The target is a DUF421 domain-containing protein from Paenibacillaceae, or possibly one domain of it.

Target sequence: MSETIVKLSQNNALMVEQLRQKGLSDEQIVNDAIARTLPVDDSMFEFDYNELSNFVEQELSTLQSALRDGYQIKYNTIRGIRCWILIVFEQDPVLVFDAGKEAVYATLNKTQQQQLQQVLSHGWQLSVLNEETGEIVIKPIG

Starting design, a 75-residue minibinder: SELEEEVKEAEEYISFLKKNRSSLSDDERNDLYLFIYLYSKVVENGPSASARTLREFRFFLKIMRGVYERVKAAQ

Here is the predicted structure of the unmutated complex.
């Protein structure tokens, strides 16, 4: 599976997905990032999209490829995974913070599981706890 | 009340840290974004917020206090 799938930072992935949730097309995201005319973020997060525009100045083809063909996140954290699920699926997964037991629990249908699996960083494993209900857990490997 | 004081404390940290995002590690940014979500749930529900939400809010409030003090001291 050594694909041509590009990698985004956790922060860039969150910003892209918030813009998608706001209704911007992928083409609008790219064009407005280049032009530095992305809308002011009115979500509770108040993302600073100038950071995405700065990324595009150096990595335009990376963003274009990520939007067209998908992306993997460079380095997840359990908090970043939770935020991604909140933005993309509008669900609030359960976090376990305990050392040695770190985990994210969610209930996702099969399509959502595939989408999440694609973006997860190396070092994170998605396991299905109940195929009928869609209960899953995400944990660090090893 | 204790909760009202915690909410005011949270508002200060959120306002400051959003403006100083570039000074945060990726982990600290993710903590901040999760804390903003928890804060919004607490404000929306007030004393009726779930026990889980209040525990998580207070847990991350302590984390954000540490981040706030570090970033402010570096200025």
């Amino acid at each position: 599976m050594s694909e041509t799938i590009v990698k985004l930072s956790q922060n860039n992935a969150l910003m892209v997905e918030q813009l998608r949730q706001k209704g911007l097309s992928d083409e609008q995201i790219v064009n407005d990032a280049i032009a530095r005319t992305l809308p002011v973020d009115d979500s509770m997060f108040e993302f600073d999209y100038n950071e995405l525009s700065n990324f595009v100045e150096q990595e335009l083809s990376t963003l274009q490829s990520a939007l067209r063909d998908g992306y993997q996140i460079k380095y997840n954290t359990i908090r970043g995974i939770r935020c991604w699920i909140l933005i993309v699926f509008e669900q609030d997964p359960v976090l376990v913070f305990d050392a040695g037991k770190e985990a994210v629990y969610a209930t996702l249908n099969k399509t959502q599981q595939q989408q999440l699996q694609q973006v997860l960083s190396h070092g994170w494993q998605l396991s299905v706890l109940n195929e009928e209900t869609g209960e899953i857990v995400i944990k660090p490997i090893g | 009340s204790e909760l009202e004081e915690e909410v005011k404390e949270a508002e200060e940290y959120i306002s400051f840290l959003k403006k100083n995002r570039s000074s945060l590690s990726d982990d600290e940014r993710n903590d901040l974004y999760l804390f903003i979500y928890l804060y919004s749930k607490v404000v929306e529900n007030g004393p009726s917020a779930s026990a889980r939400t209040l525990r998580e809010f207070r847990f991350f409030l302590k984390i954000m206090r540490g981040v706030y003090e570090r970033v402010k001291a570096a200025q």

The binder rests mainly on its second helix, whose Tyr33, Leu34, Ile36 and Tyr37 pack against the target's Met44 loop and Arg79 helix. Its first helix also meets that loop, while its third reaches the target's Arg82, Val94 and Phe97. All structures and binding effects here are predictions from modelled interfaces, not measurements.

Each mutant carries replacements in the binder and is compared with the parent, the best design so far.

The binder's Asn30 hydrogen-bonds to the target's Thr77, and Tyr37 packs against the target's Met44 and Leu86 while hydrogen-bonding to Asp92. Do Asn30Val and Tyr37Lys improve affinity?

Result: No, predicted affinity drops, and the mutant cannot be placed reliably. Valine has no side-chain hydrogen-bonding group and lysine has no ring, so either could be responsible.

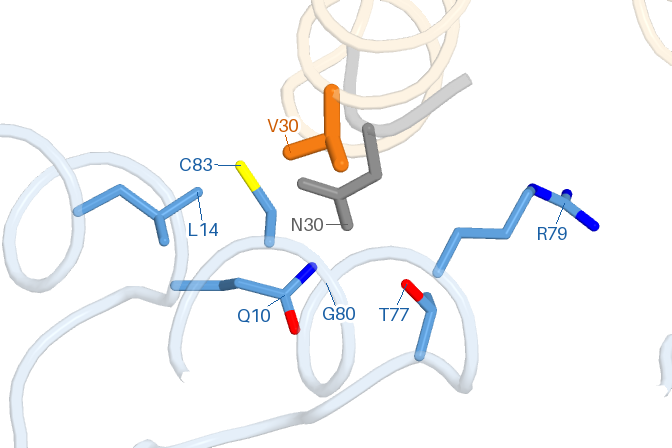
Asn30Val near the target's Thr77 and Gly80, with the old side chain gray, the new one orange and target residues blue. In every panel, a dashed line is a polar contact in that particular model; only those that persist from model to model count as bonds in the text.

In the third helix, Arg52 touches the target's Pro93 and Val94 but lies near the like-charged Arg82, with which the binder's Glu56 forms a salt bridge. Arg52Met with Glu56Lys: keep or toss?

Result: Toss; predicted binding worsens, with no dependable pose. The pair removes one positive charge near the target's Arg82, but probably introduces another where an attraction used to be.

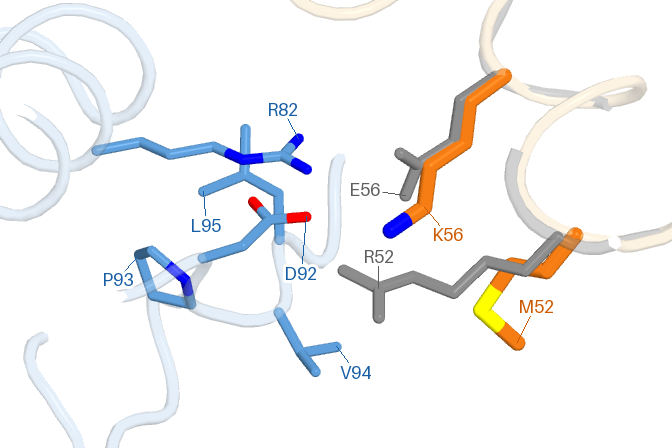
Arg52Met and Glu56Lys laid onto the parent's pose, near the target's Arg82, Pro93 and Val94.

Early in the second helix, Asp26 has no steady partner, and Arg29 pairs with the target's Glu51. Are Asp26Glu and Arg29Lys bad news for binding?

Result: No, they are very good news in the prediction, and this mutant becomes the parent. Glu26 hydrogen-bonds to the target's Asn11, and Lys29 packs against Asn11 while keeping the salt bridge. Some contacts go, including Tyr33's bond to Asn11. Glutamate's extra carbon plausibly supplies the reach, though the credit cannot be divided between the replacements.

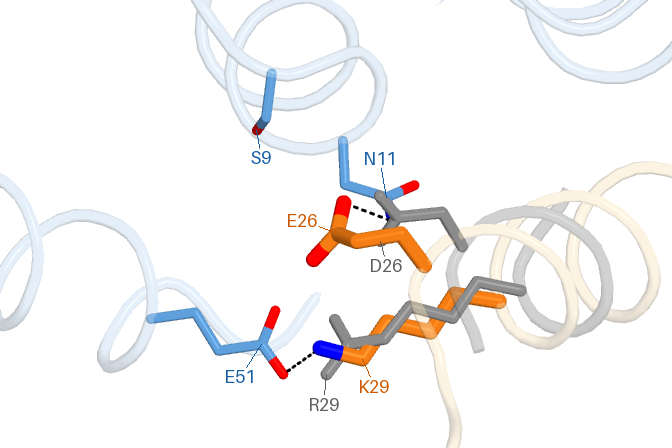
Asp26Glu and Arg29Lys beside the target's Ser9, Asn11 and Glu51.

Glu26 now bonds to the target's Asn11, and further along the helix Ile36 rests on the target's Met44. Could you tell me whether Glu26Ile and Ile36Trp improve affinity?

Result: No, computed affinity falls sharply, and the binder's position becomes uncertain. Isoleucine cannot make the hydrogen bond, and tryptophan may be too bulky beside the loop.

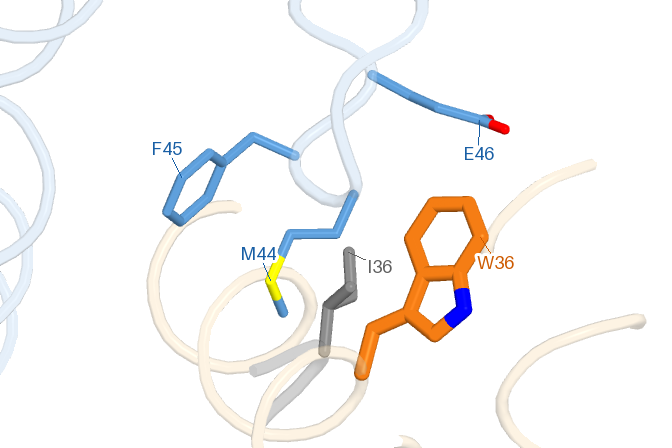
Ile36Trp by the target's Met44, Phe45 and Glu46.

In the middle of the interface, Leu34 packs against the target's Arg79, Arg82 and Cys83, and Tyr37 spans its Met44, Leu86 and Asp92. Would you keep or toss Leu34Trp with Tyr37Asn?

Result: Toss; modelled binding is far worse, and no convincing arrangement emerges. A large ring may crowd the target's helix, while the short asparagine would leave much of tyrosine's space empty.

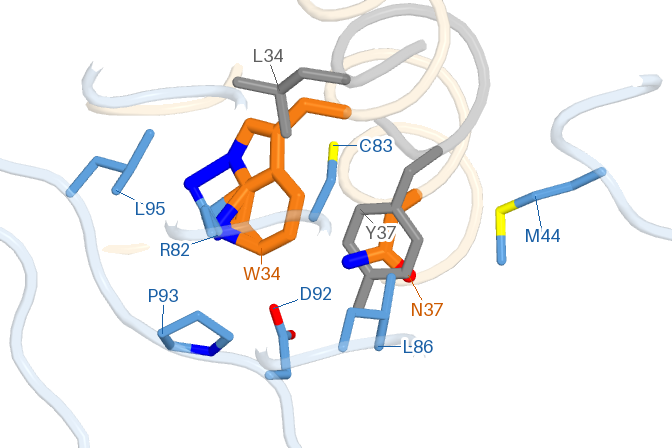
Leu34Trp and Tyr37Asn among the target's Met44, Arg82, Cys83, Leu86 and Asp92.

Tyr37 offers the target both a ring and a hydroxyl, and Phe59, in the third helix, lies against the target's Phe97. Do Tyr37His and Phe59Met spell trouble?

Result: Yes, predicted binding is much weaker. His37 keeps the target's Leu86 and Asp92 but loses Met44, and Met59 still touches Phe97. The binder's Lys41 also comes near the target's like-charged Arg82. Reduced packing and repulsion may both contribute, and a bond to Asp92 does not seem sufficient.

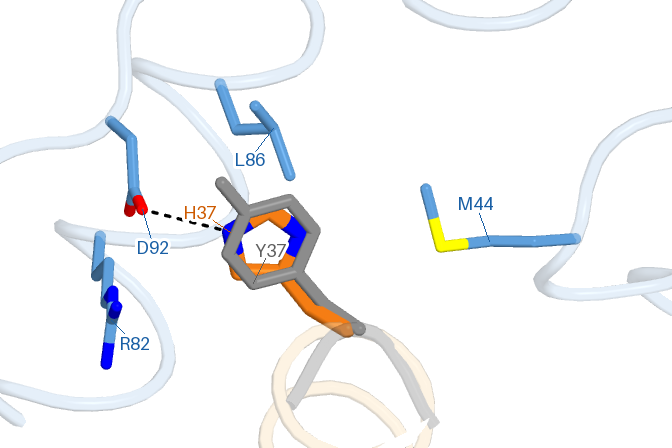
Tyr37His with the target's Met44, Arg82, Leu86 and Asp92.

Lys29 touches the target's Asn11 and pairs with its Glu51, while Phe60 packs against its Arg79 and Phe97. Does affinity improve with Lys29Met and Phe60Met?

Result: No, it is predicted to drop steeply, without a trustworthy pose. Methionine resembles lysine in length but lacks its charge, and it lacks phenylalanine's flat face. Either loss could matter.

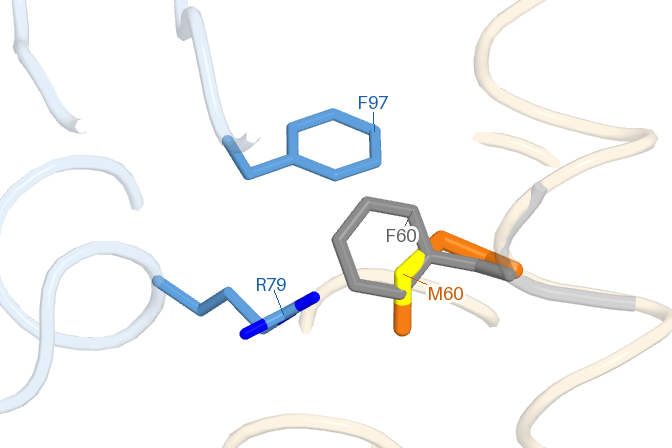
Phe60Met next to the target's Arg79 and Phe97.

The binder's Asp31 forms a salt bridge with the target's Arg79. Glu56 does the same with Arg82 and also touches Phe97. Asp31Glu with Glu56Val: keep or toss, binding-wise?

Result: Toss; expected binding worsens greatly, and the placement is unreliable. Position 31 stays acidic, so the lost charge at 56 is the likelier cause, although a longer acid could also fit poorly.

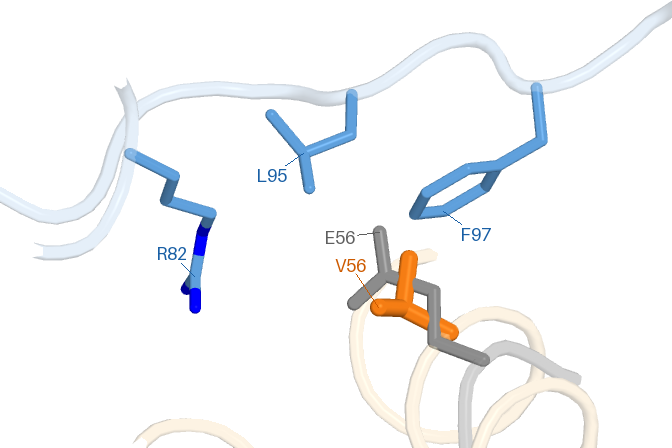
Glu56Val near the target's Arg82, Leu95 and Phe97.

From the first helix, Lys18 forms a salt bridge with the target's Glu46, while Glu26 holds the target's Asn11. May I ask whether Lys18Tyr and Glu26Asp are bad news?

Result: Yes, very bad news in the model, which finds no clear way to seat the binder. Tyrosine gives up the charge pair, and aspartate restores the short side chain that had no steady partner at the start.

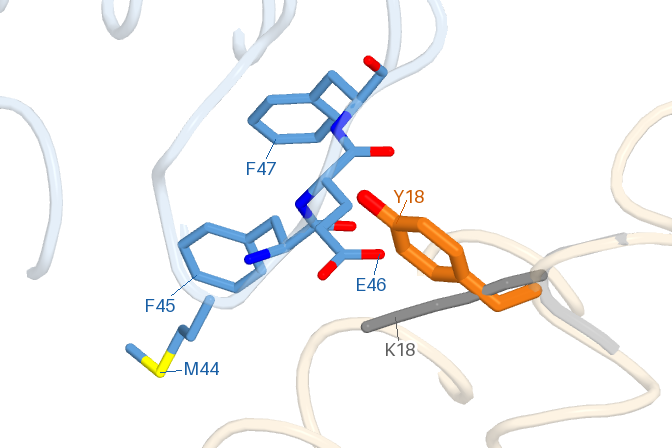
Lys18Tyr laid onto the parent's pose, beside the target's loop from Met44 to Phe47.

Glu26 and Phe59 sit on different helices, touching the target's Asn11 and Phe97 respectively. Do Glu26Ser and Phe59Ile improve affinity?

Result: No, predicted affinity is far lower, and the pose is in doubt. Serine can hydrogen-bond but is probably too short, while branched isoleucine may cover the target's ring less well than phenylalanine does.

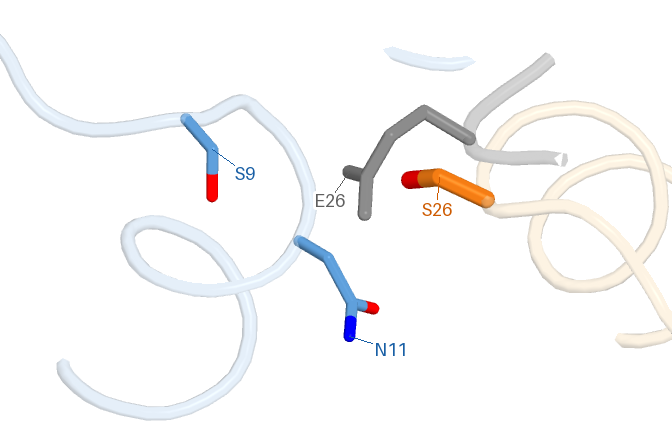
Glu26Ser near the target's Ser9 and Asn11.

Arg21, in the first helix, bonds to the backbone of the target's Glu46 and packs against Asp48. Arg52 touches the target's Val94, close to Arg82. Should we keep or toss Arg21Lys with Arg52Asn?

Result: Toss; computed binding is much worse. Lys21 retains the backbone bond but loses Asp48, Asn52 finds no steady partner, and the binder's Asn30 lets go of the target's Thr77. The arginines' reach may be worth more than relief from the nearby like charge.

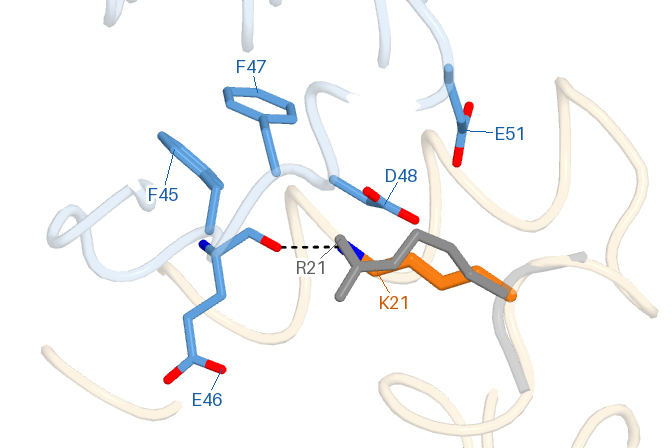
Arg21Lys with the target's Glu46, Phe47, Asp48 and Glu51.

Glu56 and Phe59 both touch the target's Phe97, and Glu56 also pairs with its Arg82. Are Glu56Phe and Phe59Leu bad news for this patch?

Result: Yes, predicted binding suffers badly, and no pose is well supported. A ring at 56 apparently cannot make up for losing both the salt bridge and the ring at 59.

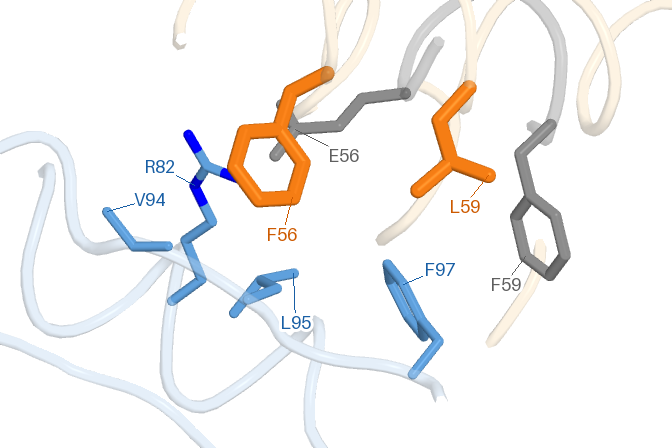
Glu56Phe and Phe59Leu near the target's Arg82, Val94 and Phe97.

Glu26 and Lys29 share the target's Asn11, with Lys29 also reaching its Glu51. Would Glu26Asp and Lys29Ser improve affinity?

Result: No, modelled affinity drops a long way, leaving the binder without a settled position. Both side chains shorten and the positive charge disappears, which probably loosens this end of the helix.

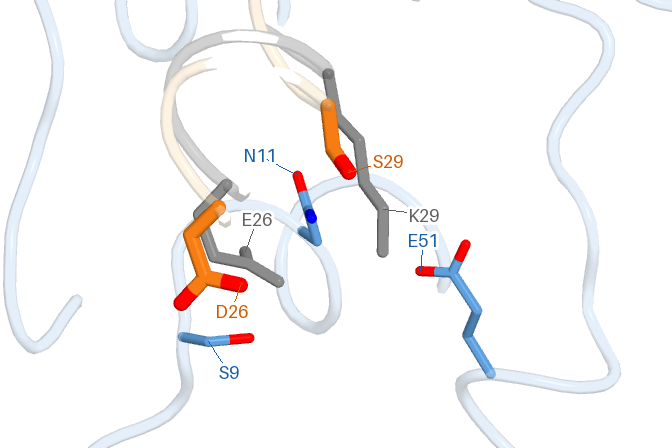
Glu26Asp and Lys29Ser beside the target's Ser9, Asn11 and Glu51.

Along the target's loop, the binder's Lys18 pairs with Glu46 and its Ile36 packs on Met44. Lys18Arg with Ile36Leu: keep or toss?

Result: Toss; predicted binding is far worse, with no reliable pose. Charge and hydrophobicity are both preserved, so the loop may be sensitive to shape, but the contacts do not explain so large a loss.

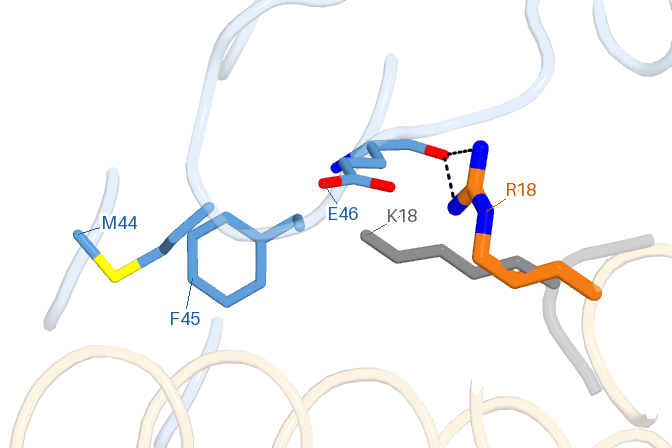
Lys18Arg by the target's Met44, Phe45 and Glu46.

Leu34 makes nonpolar contact with the target's Arg79, Arg82 and Cys83, while Ser40, on the same binder helix, only grazes the target's Met44. Do Leu34Gln and Ser40Asn spell trouble?

Result: No, predicted binding improves greatly, and this mutant becomes the parent. Gln34 still packs against the target's Arg79 and Cys83 and now hydrogen-bonds to Arg82. Asn40 packs on Met44 and bonds to its backbone and to Glu46.

Elsewhere, the binder's Arg21 trades its backbone bond for salt bridges with the target's Asp48 and Glu51, and Glu26 and Lys29 stop packing on Asn11. The amides probably suit these partly polar surfaces because they can both pack and hydrogen-bond, though neither is tested alone.

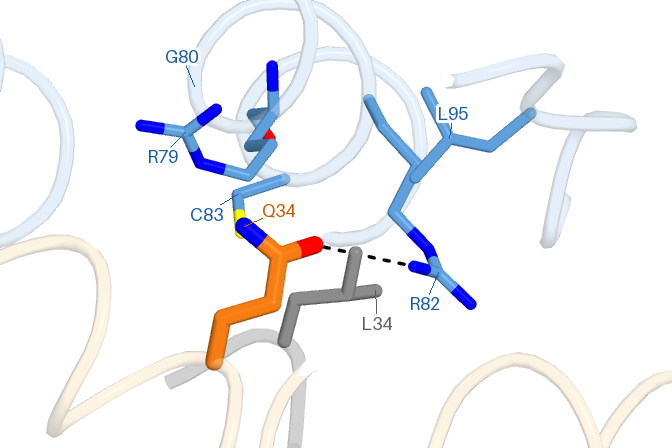
Leu34Gln among the target's Arg79, Gly80, Arg82 and Cys83.

Lys18 still pairs with the target's Glu46, and Gln34 sits against its Arg79, Arg82 and Cys83. Could you tell me whether Lys18Tyr and Gln34Lys improve affinity?

Result: No, expected affinity falls steeply, and the arrangement becomes uncertain. The mutant gives up a salt bridge and puts a positive charge among arginines, and both changes plausibly hurt.

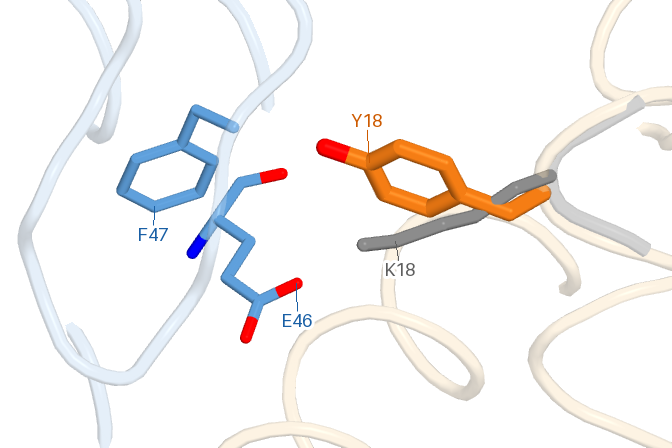
Lys18Tyr laid onto the parent's pose, near the target's Glu46 and Phe47.

Neither Glu11 in the binder's first helix nor Leu32 in its second touches the target steadily. Would you keep or toss Glu11Ala with Leu32Phe?

Result: Keep; predicted binding improves, and this mutant becomes the parent. Neither new residue makes steady contact, and the binder loses Arg21's salt bridge to the target's Glu51 and Tyr37's bond to its Asp92. The contacts do not explain the gain, though better packing within the binder is one possibility.

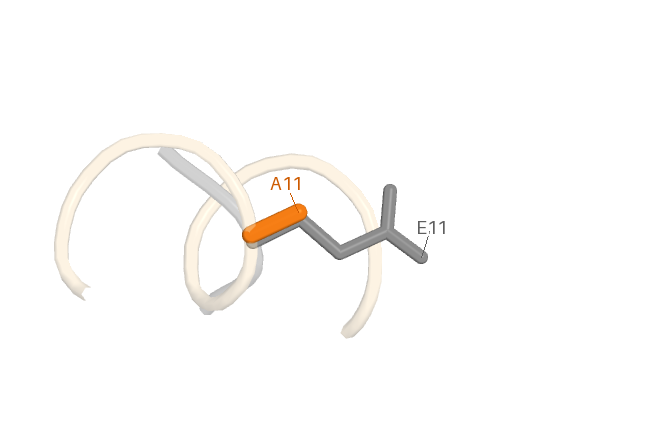
Glu11Ala, with no target residue close enough to be drawn.

In this parent, Tyr33 packs against the target's Met15, Glu46 and Phe47 and bonds to Glu51 and the Asp48 backbone. Tyr37 packs against the target's Met44, Phe45 and Leu86, with a backbone bond to Met44. Are Tyr33Ala and Tyr37Leu bad news?

Result: Yes, computed binding is much worse, and the binder cannot be placed with confidence. Removing both rings probably hollows out the centre of the interface.

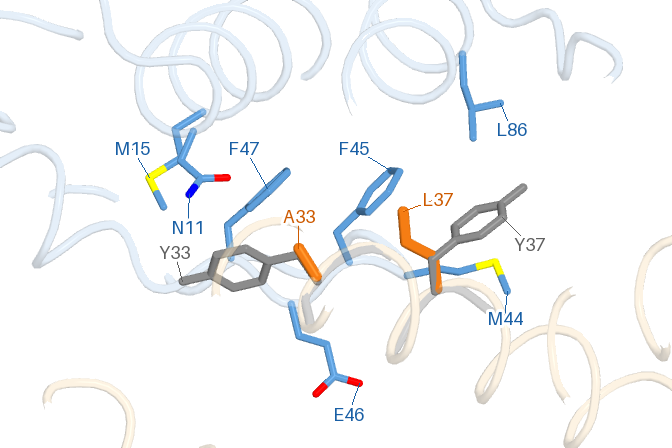
Tyr33Ala and Tyr37Leu laid onto the parent's pose, among the target's Met15, Met44, Phe45, Phe47 and Leu86.

Gln34 now bonds to the backbone of the target's Arg79 and packs against Arg79 and Cys83. Arg55, in the third helix, rests on the target's Phe97. Do Gln34Lys and Arg55Glu improve affinity?

Result: No, predicted affinity drops sharply. Lys34 loses the hydrogen bond and lies against the target's like-charged Arg82, and Glu55 has no steady partner. The binder's Asn30 and Lys41 also lose their links to the target's Asn11 and Asp92. Repulsion at 34 would fit both mutants with lysine there, but the lost packing at 55 may contribute.

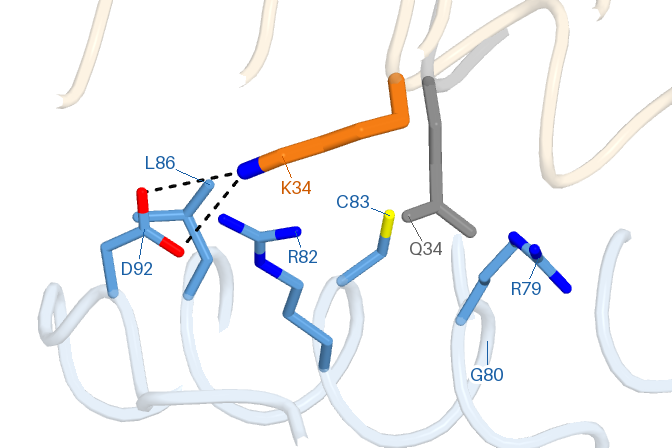
Gln34Lys near the target's Arg79, Arg82 and Cys83.

The best design overall carries Glu11Ala, Asp26Glu, Arg29Lys, Leu32Phe, Leu34Gln and Ser40Asn. It is predicted to bind far better than the start, with a confidently modelled interface.

Final design: SELEEEVKEAAEYISFLKKNRSSLSEDEKNDFYQFIYLYNKVVENGPSASARTLREFRFFLKIMRGVYERVKAAQ

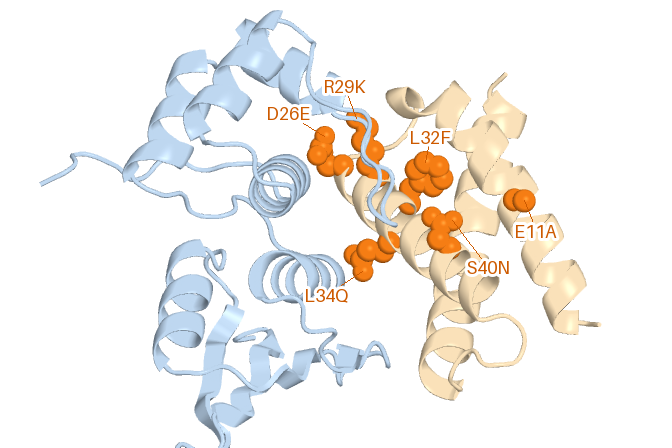
The final complex, with the target pale blue, the binder pale orange and side chains that differ from the start as orange spheres.

Because the replacements came in pairs, preferences at single positions are inferences. The predictions favor a second helix with tyrosines at 33 and 37 and isoleucine at 36, covering the target's Met44 loop, Met15 and Leu86. Around these they favor neutral amides: Gln34 against the target's Arg79 helix and Asn40 against its loop. Glu26 and Asn30 supply hydrogen bonds to the target's Asn11, with a long, positive side chain at 29 near its Glu51.

The favored charges complement the target. The binder's Lys18 and Arg21 meet Glu46 and Asp48, its Lys41 and Arg52 meet Asp92, and its Asp31 and Glu56 meet Arg79 and Arg82. On the third helix, Arg55 and Phe59 cover the target's Phe97, and Phe60 rests on its Arg79. Ala11 and Phe32 are favored as a pair without steady target contact.

The predictions argue against lysine at 34, losing the acid at 56, shorter or nonpolar side chains at 26, tryptophan at 34 or 36, and removing the interface's aromatic rings. Even conservative replacements along the target's Met44 loop call for caution.